# Side-chain changes in an antibody against a bacterial plasmid stabilization protein

The target is a bacterial plasmid stabilization protein: MTDYRFTSSALTELKQATLHYEEMENGLGGSFLDEVDATVARILADPNAWHPLSPRTRRCRTHRFPFGLPYQIRSTEILITAVMDLRRDPTRWKTLL

The starting antibody Fv is: VH: QVQLVQSGAEVKKPGASVKVSCKASGYIFIVKDIHWVRQAPGQGLEWMGYILPLLDLTKYNEKFRGKATMTSDTSASTAYMELSSLRSDDTAVYYCARYIGHLGAFDYWGQGTTVTVSS VL: DIVMTQSPSTLSASVGDRVTITCKASQDIDTKLAWYQQKPGKAPKLLISDATSLQSGVPSRFSGSGSGTEFTLTISSLQPDDFATYFCQQSYTLPFTFGQGTKLEIK

Predicted structure:
Amino acid sequence: MTDYRFTSSALTELKQATLHYEEMENGLGGSFLDEVDATVARILADPNAWHPLSPRTRRCRTHRFPFGLPYQIRSTEILITAVMDLRRDPTRWKTLL
Amino acid sequence: QVQLVQSGAEVKKPGASVKVSCKASGYIFIVKDIHWVRQAPGQGLEWMGYILPLLDLTKYNEKFRGKATMTSDTSASTAYMELSSLRSDDTAVYYCARYIGHLGAFDYWGQGTTVTVSS
Amino acid sequence: DIVMTQSPSTLSASVGDRVTITCKASQDIDTKLAWYQQKPGKAPKLLISDATSLQSGVPSRFSGSGSGTEFTLTISSLQPDDFATYFCQQSYTLPFTFGQGTKLEIK
Repeated sequence: MTDYRFTSSALTELKQATLHYEEMENGLGGSFLDEVDATVARILADPNAWHPLSPRTRRCRTHRFPFGLPYQIRSTEILITAVMDLRRDPTRWKTLL
Repeated sequence: QVQLVQSGAEVKKPGASVKVSCKASGYIFIVKDIHWVRQAPGQGLEWMGYILPLLDLTKYNEKFRGKATMTSDTSASTAYMELSSLRSDDTAVYYCARYIGHLGAFDYWGQGTTVTVSS
Repeated sequence: DIVMTQSPSTLSASVGDRVTITCKASQDIDTKLAWYQQKPGKAPKLLISDATSLQSGVPSRFSGSGSGTEFTLTISSLQPDDFATYFCQQSYTLPFTFGQGTKLEIK
């Protein structure tokens, strides 16, 4: 079974997005987190299946929310490098790598 | 595989406190609610509250406000529930359970921690 | 608080029987109902979520139906492993509440 983790910056983005959705509607933050978990599961099931952003980075999208999870395949783990709102500046992820 | 492993049984005197642990593995700990449910001897199940570790957000059943305190340690992937000012009617099995919002249900449960309060 | 009332409290049945357990909510809870199985000394095990959705790994002889205020759990052909206590639980609003349980015993 492949290990995975979030970078510290990705965790910060996850927390901010979760708070945002919870402020919009009670329980929506939880729904967003369920979707993030499902997206990580898709990455782990087939790490090479998702859209390449660069030689080292791929991105898998959430289904119900406008977010992408850039990740890298490392020797012992999948590293989630961001939790990006796809409606915002699409080049922001490059400053985190 | 998802697992929730709880701390062992506790025997306490009235007025003491107890802290039950719930160690999670096999999933991203901080993104799922951990709920606490009690079952008194021969009784049904009673929801006590939850913590969402990512936000350090807690919500309590009003019945247990002031009795139960729910915390987490994200570096240890562990949730805790502390019961204070124990009475004999706090004698129960205490479960932690992972809540899945889109299911509206608890898909994995800890094995339970028996807390016995006797004089 | 939403009161969940199960019936019957105890049900005696034989292997191969079809059994039905009912759960009634004190108000409309849409489809926000789960069913659990609990054996003595064990934690509850999720069977059905959202009134009708069978949890992965649960035998297809288990089924759920209902919406609003009345819900049923059906076991189409009772097996020896099915003798246990069954609980319903609403997730419509906090505090979450459980039915009092239905004990399914061997006849």

All structures and binding outcomes described here are computed predictions, not measurements.

## 1. VH Leu55 to Tyr

Changing VH Leu55 to Tyr gives a mutant that ranks lower than the starting design, which remains the template for further changes. Leucine rests against target Lys15 and Leu19, while the mutant cannot be placed reliably on the target. A bulky ring with a polar tip may fit this helical surface poorly.

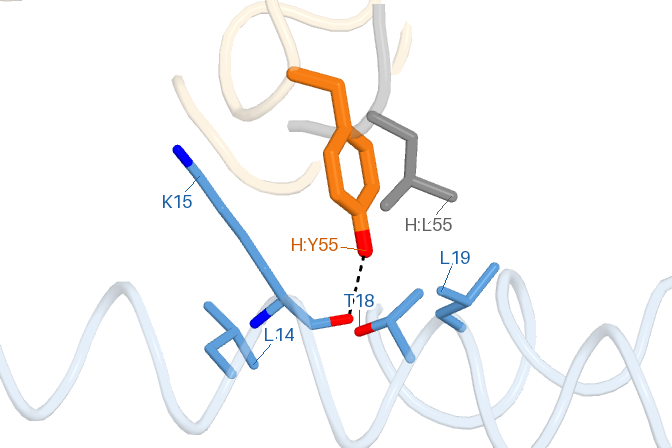
VH Leu55 to Tyr, with the old side chain in gray, the new one in orange, and target Leu14, Lys15, Thr18 and Leu19 in blue. These views use one predicted model apiece and draw its polar contacts as dashes; the description keeps to bonds found in a majority of the models.

## 2. VH Leu55 to Met

With VH Leu55 changed to Met, the antibody also underperforms in silico. Its modelled position is too uncertain to show whether the contacts with target Lys15 and Leu19 survive. Methionine is hydrophobic but longer and more flexible, which suggests that leucine's branched shape matters here.

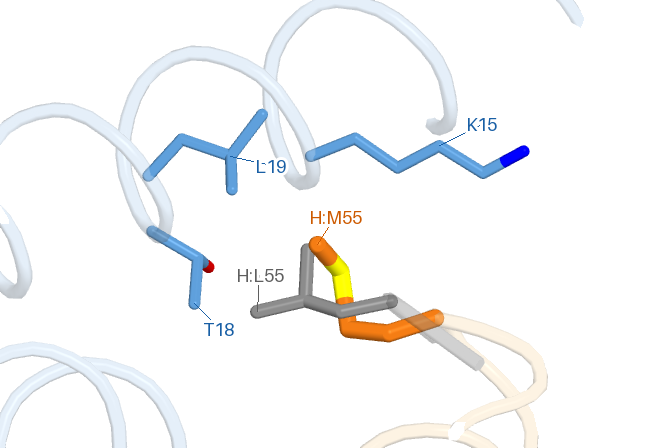
VH Leu55 to Met, beside target Lys15, Thr18 and Leu19.

## 3. VH Ile28 to Met

The VH Ile28 to Met mutant ranks higher and becomes the template. In CDR-H1, isoleucine touches target Tyr4, Phe6 and Val40 and makes a backbone hydrogen bond to Tyr4. Methionine keeps only the packing against Tyr4 and Phe6. Its flexible chain may settle more comfortably against those rings, but the contacts alone do not explain the gain.

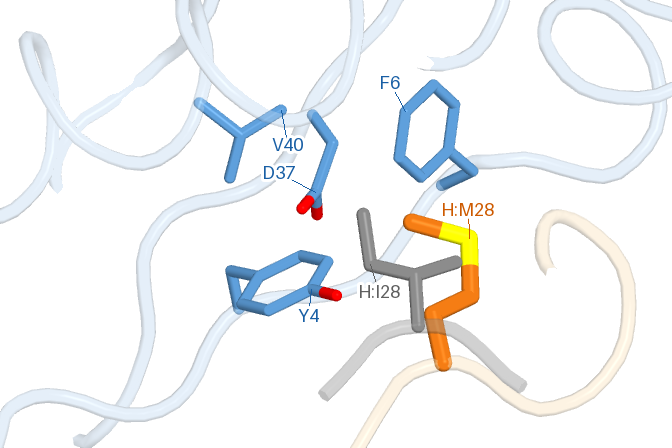
VH Ile28 to Met, with target Tyr4, Phe6, Asp37 and Val40.

## 4. VH Leu54 to Val

Predicted binding is about the same when VH Leu54 changes to Val, so the template keeps leucine. This CDR-H2 residue nestles among target Leu14, Lys15, Thr18 and Leu33. The shorter valine reaches only Leu14 and Leu33, suggesting that these hydrophobic partners matter most.

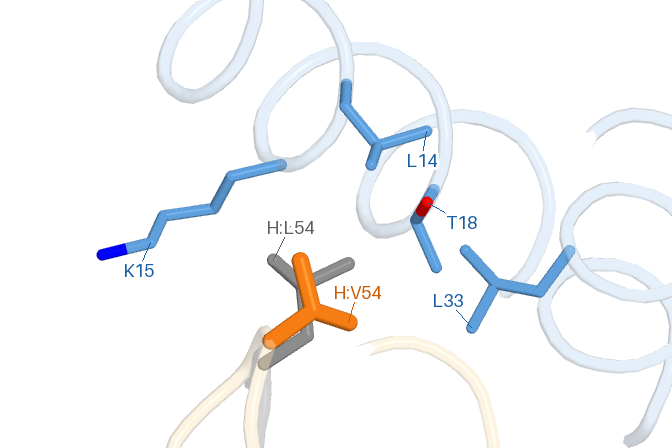
VH Leu54 to Val, among target Leu14, Lys15, Thr18 and Leu33.

## 5. VH Leu54 to Glu

Changing VH Leu54 to Glu makes predicted binding far weaker. No dependable model of the complex emerges, but leucine's surroundings suggest a cause. Burying a carboxylate beside target Leu14 and Leu33 would strip it of water, a cost that nearby Lys15 may not repay.

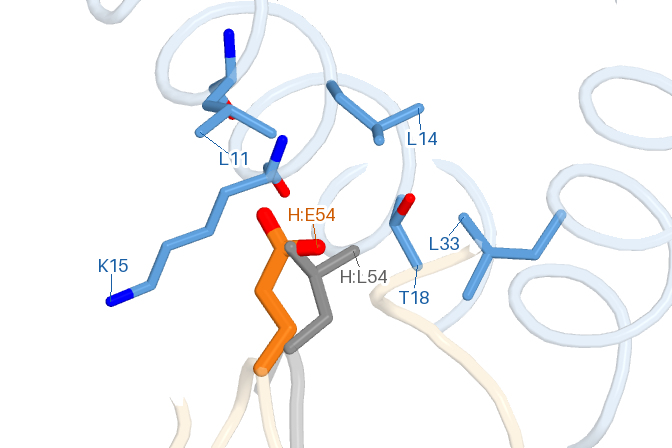
VH Leu54 to Glu, laid onto the template's pose, with target Leu11, Leu14, Lys15, Thr18 and Leu33.

## 6. VH Lys59 to Thr

The VH Lys59 to Thr mutant ranks far worse than the template. This CDR-H2 lysine has no consistent target contact here, and the mutant's placement is uncertain, so contacts do not account for the drop. The lost charge or side-chain length could matter indirectly.

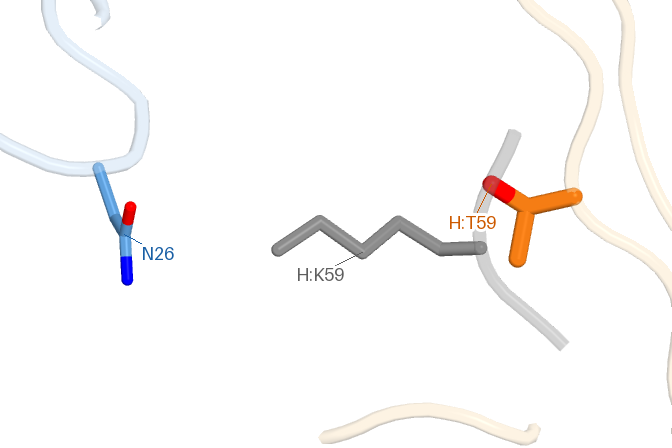
VH Lys59 to Thr, shown with target Asn26.

## 7. VH Leu54 to Ala

Trimming VH Leu54 to Ala yields a mutant that ranks lower. Its arrangement on the target is unresolved, but a lone methyl group probably cannot reach target Leu14 and Leu33 as leucine and valine do. The position seems to need some bulk as well as nonpolar character.

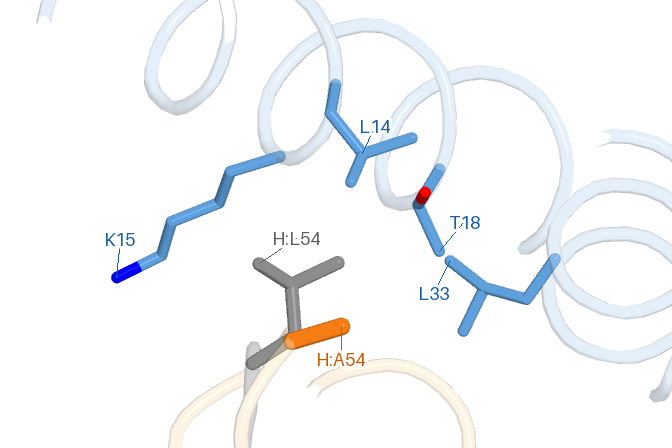
VH Leu54 to Ala, with target Leu14, Lys15, Thr18 and Leu33.

## 8. VH Ile30 to Leu

The change of VH Ile30 to Leu leaves the ranking essentially level and is not kept. Either side chain in this CDR-H1 position only grazes target Leu11. With so marginal a contact, moving a branch along the side chain probably alters little.

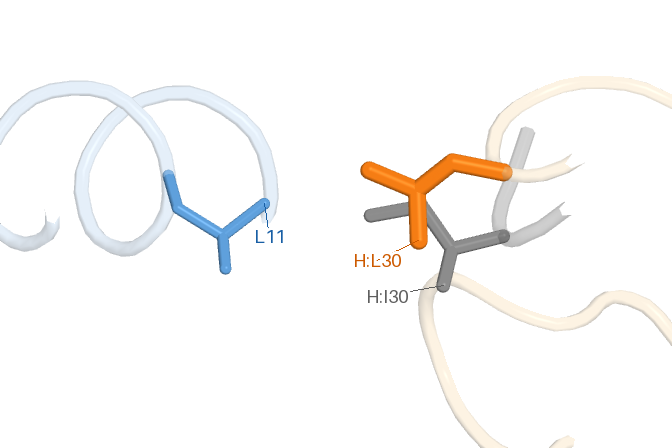
VH Ile30 to Leu, next to target Leu11.

## 9. VH Leu54 to Gln

When VH Leu54 changes to Gln, the mutant underperforms by a wide margin in silico. The model offers no trustworthy picture of what replaces leucine's contacts with target Leu14, Lys15, Thr18 and Leu33. Since neutral glutamine ranks far lower just as glutamate does, the likely problem is polarity in a hydrophobic patch, with or without charge.

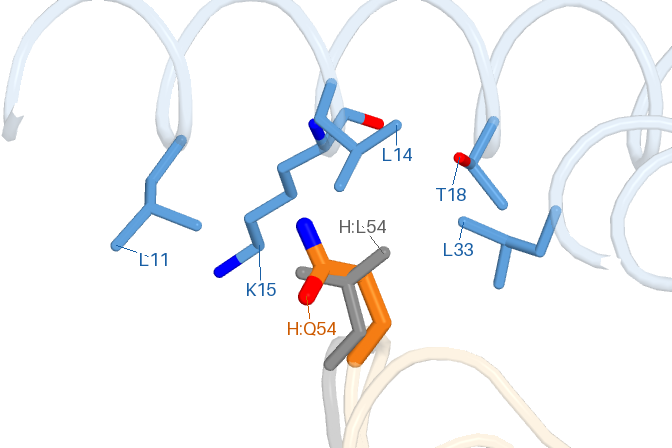
VH Leu54 to Gln, among target Leu11, Leu14, Lys15, Thr18 and Leu33.

## 10. VH Val31 to Leu

Lengthening VH Val31 to Leu makes predicted binding far stronger, and the change joins VH Met28 in the template. Valine in this CDR-H1 position touches target Leu33, whereas leucine lies against Asp37, a turn further along the helix. The extra reach may give a closer fit, since even a charged residue has carbon atoms for a nonpolar side chain to rest on.

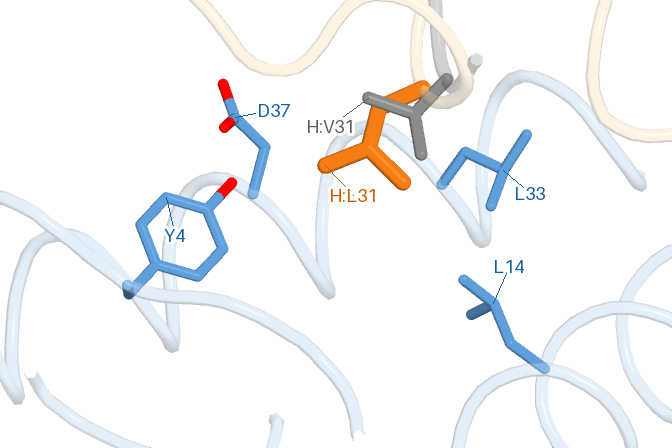
VH Val31 to Leu, with target Tyr4, Leu14, Leu33 and Asp37.

## 11. VH Lys59 to Val

The VH Lys59 to Val mutant ranks far lower than the new template. Lysine now donates a hydrogen bond to target Asn26, while valine cannot and finds no lasting contact. That loss may contribute, but threonine also ranks far lower in a template without the bond, so lysine's length or charge probably has a wider role.

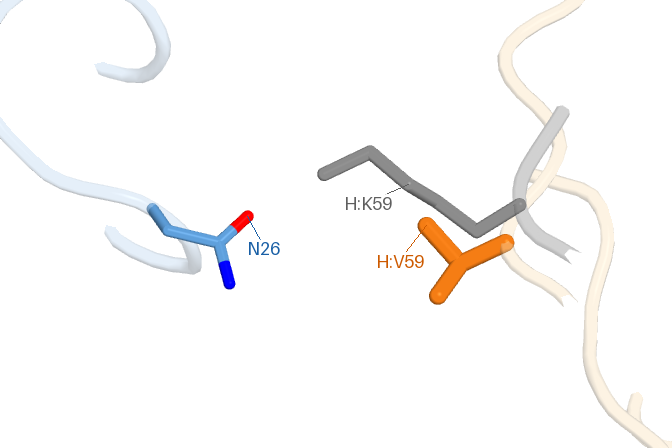
VH Lys59 to Val, shown with target Asn26.

## 12. VH Ile100 to Thr

Changing VH Ile100 to Thr gives a mutant that ranks on a par with the template, and isoleucine stays. Both versions of this CDR-H3 residue merely brush target Asp34, which may be why a smaller, more polar side chain is tolerated.

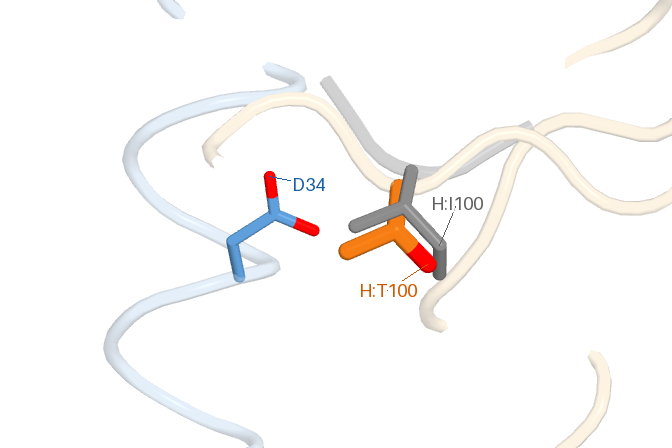
VH Ile100 to Thr, near target Asp34.

## 13. VH Lys32 to Tyr

Predicted binding is much weaker after VH Lys32 changes to Tyr. From CDR-H1, lysine forms salt bridges with target Asp34 and Asp37. Tyrosine still leans on Asp37 and hydrogen-bonds to it, but has no positive charge to complement the acidic pair.

Other contacts also disappear: VH Leu55 leaves target Thr18, VH Lys59 loses its hydrogen bond to target Asn26, and VH Gly101 loses its backbone hydrogen bond to target Asp34. The salt bridges may therefore help position the whole interface.

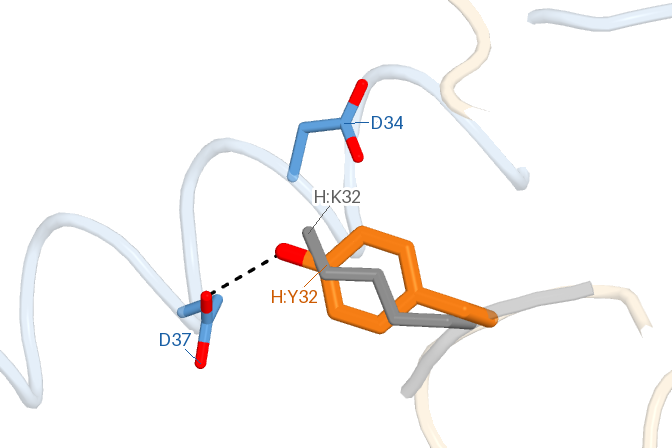
VH Lys32 to Tyr, with target Asp34 and Asp37.

## 14. VH Leu31 to Asn

The VH Leu31 to Asn mutant ranks worse, so leucine is retained. Asparagine keeps the contact with target Asp37, adds a hydrogen bond to it and touches target Leu33, but VH Lys32 no longer lies snugly against Asp37. The new bond may not make up for burying a polar amide and disturbing the neighboring lysine.

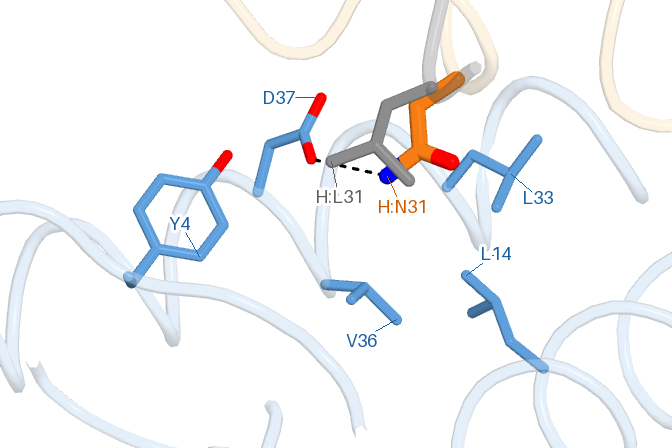
VH Leu31 to Asn, with target Tyr4, Leu14, Leu33, Val36 and Asp37.

## 15. VH Gly101 to Tyr

With VH Gly101 changed to Tyr, the mutant outperforms the template in silico and replaces it. Glycine in CDR-H3 offers only a backbone hydrogen bond to target Asp34. Tyrosine preserves that bond and spreads across target Gly27, Gly30, Ser31 and Asp34. The small glycines and serine probably leave an open surface that a flat ring can cover.

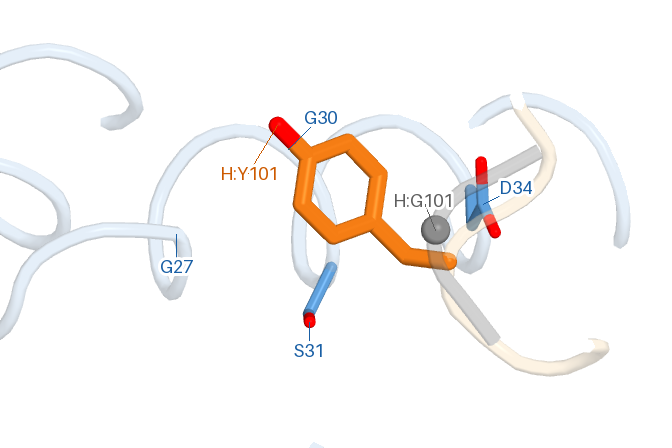
VH Gly101 to Tyr, with target Gly27, Gly30, Ser31 and Asp34.

## What this target wants from a binder

The best design combines VH Ile28 to Met, Val31 to Leu and Gly101 to Tyr, with VL unchanged. It ranks far higher than the start, and its interface is predicted with confidence.

Its sequence is: VH: QVQLVQSGAEVKKPGASVKVSCKASGYMFILKDIHWVRQAPGQGLEWMGYILPLLDLTKYNEKFRGKATMTSDTSASTAYMELSSLRSDDTAVYYCARYIYHLGAFDYWGQGTTVTVSS VL: DIVMTQSPSTLSASVGDRVTITCKASQDIDTKLAWYQQKPGKAPKLLISDATSLQSGVPSRFSGSGSGTEFTLTISSLQPDDFATYFCQQSYTLPFTFGQGTKLEIK

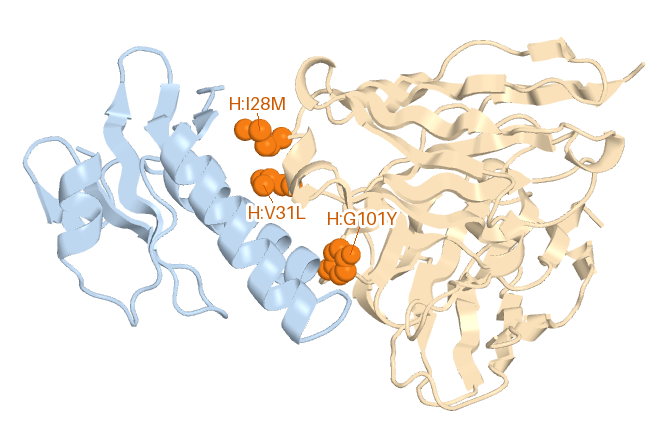
The final complex, with the target in pale blue, the antibody in pale orange and the side chains that differ from the start as orange spheres.

The predictions favor a VH surface that pairs hydrophobic packing with a well-placed positive charge. VH Leu52, Leu54 and Leu55 cover the patch formed by target Leu14, Lys15, Thr18, Leu19 and Leu33, while VH Leu57 meets target Glu22. Leucine or valine suits VH position 54, and leucine is preferred at 55.

At target Asp34 and Asp37, the models favor the salt bridges of VH Lys32, with leucine beside it at VH 31 and hydrogen bonds to Asp34 from VH Tyr101 and His102. They also favor the Tyr101 ring over the target's small residues, methionine at VH 28 against target Tyr4, and lysine at VH 59. VH positions 30 and 100 tolerate the changes tried.

In VH, the predictions argue against polar or very small side chains at 54, tyrosine or methionine at 55, asparagine in place of Leu31, and giving up the lysine at either 32 or 59.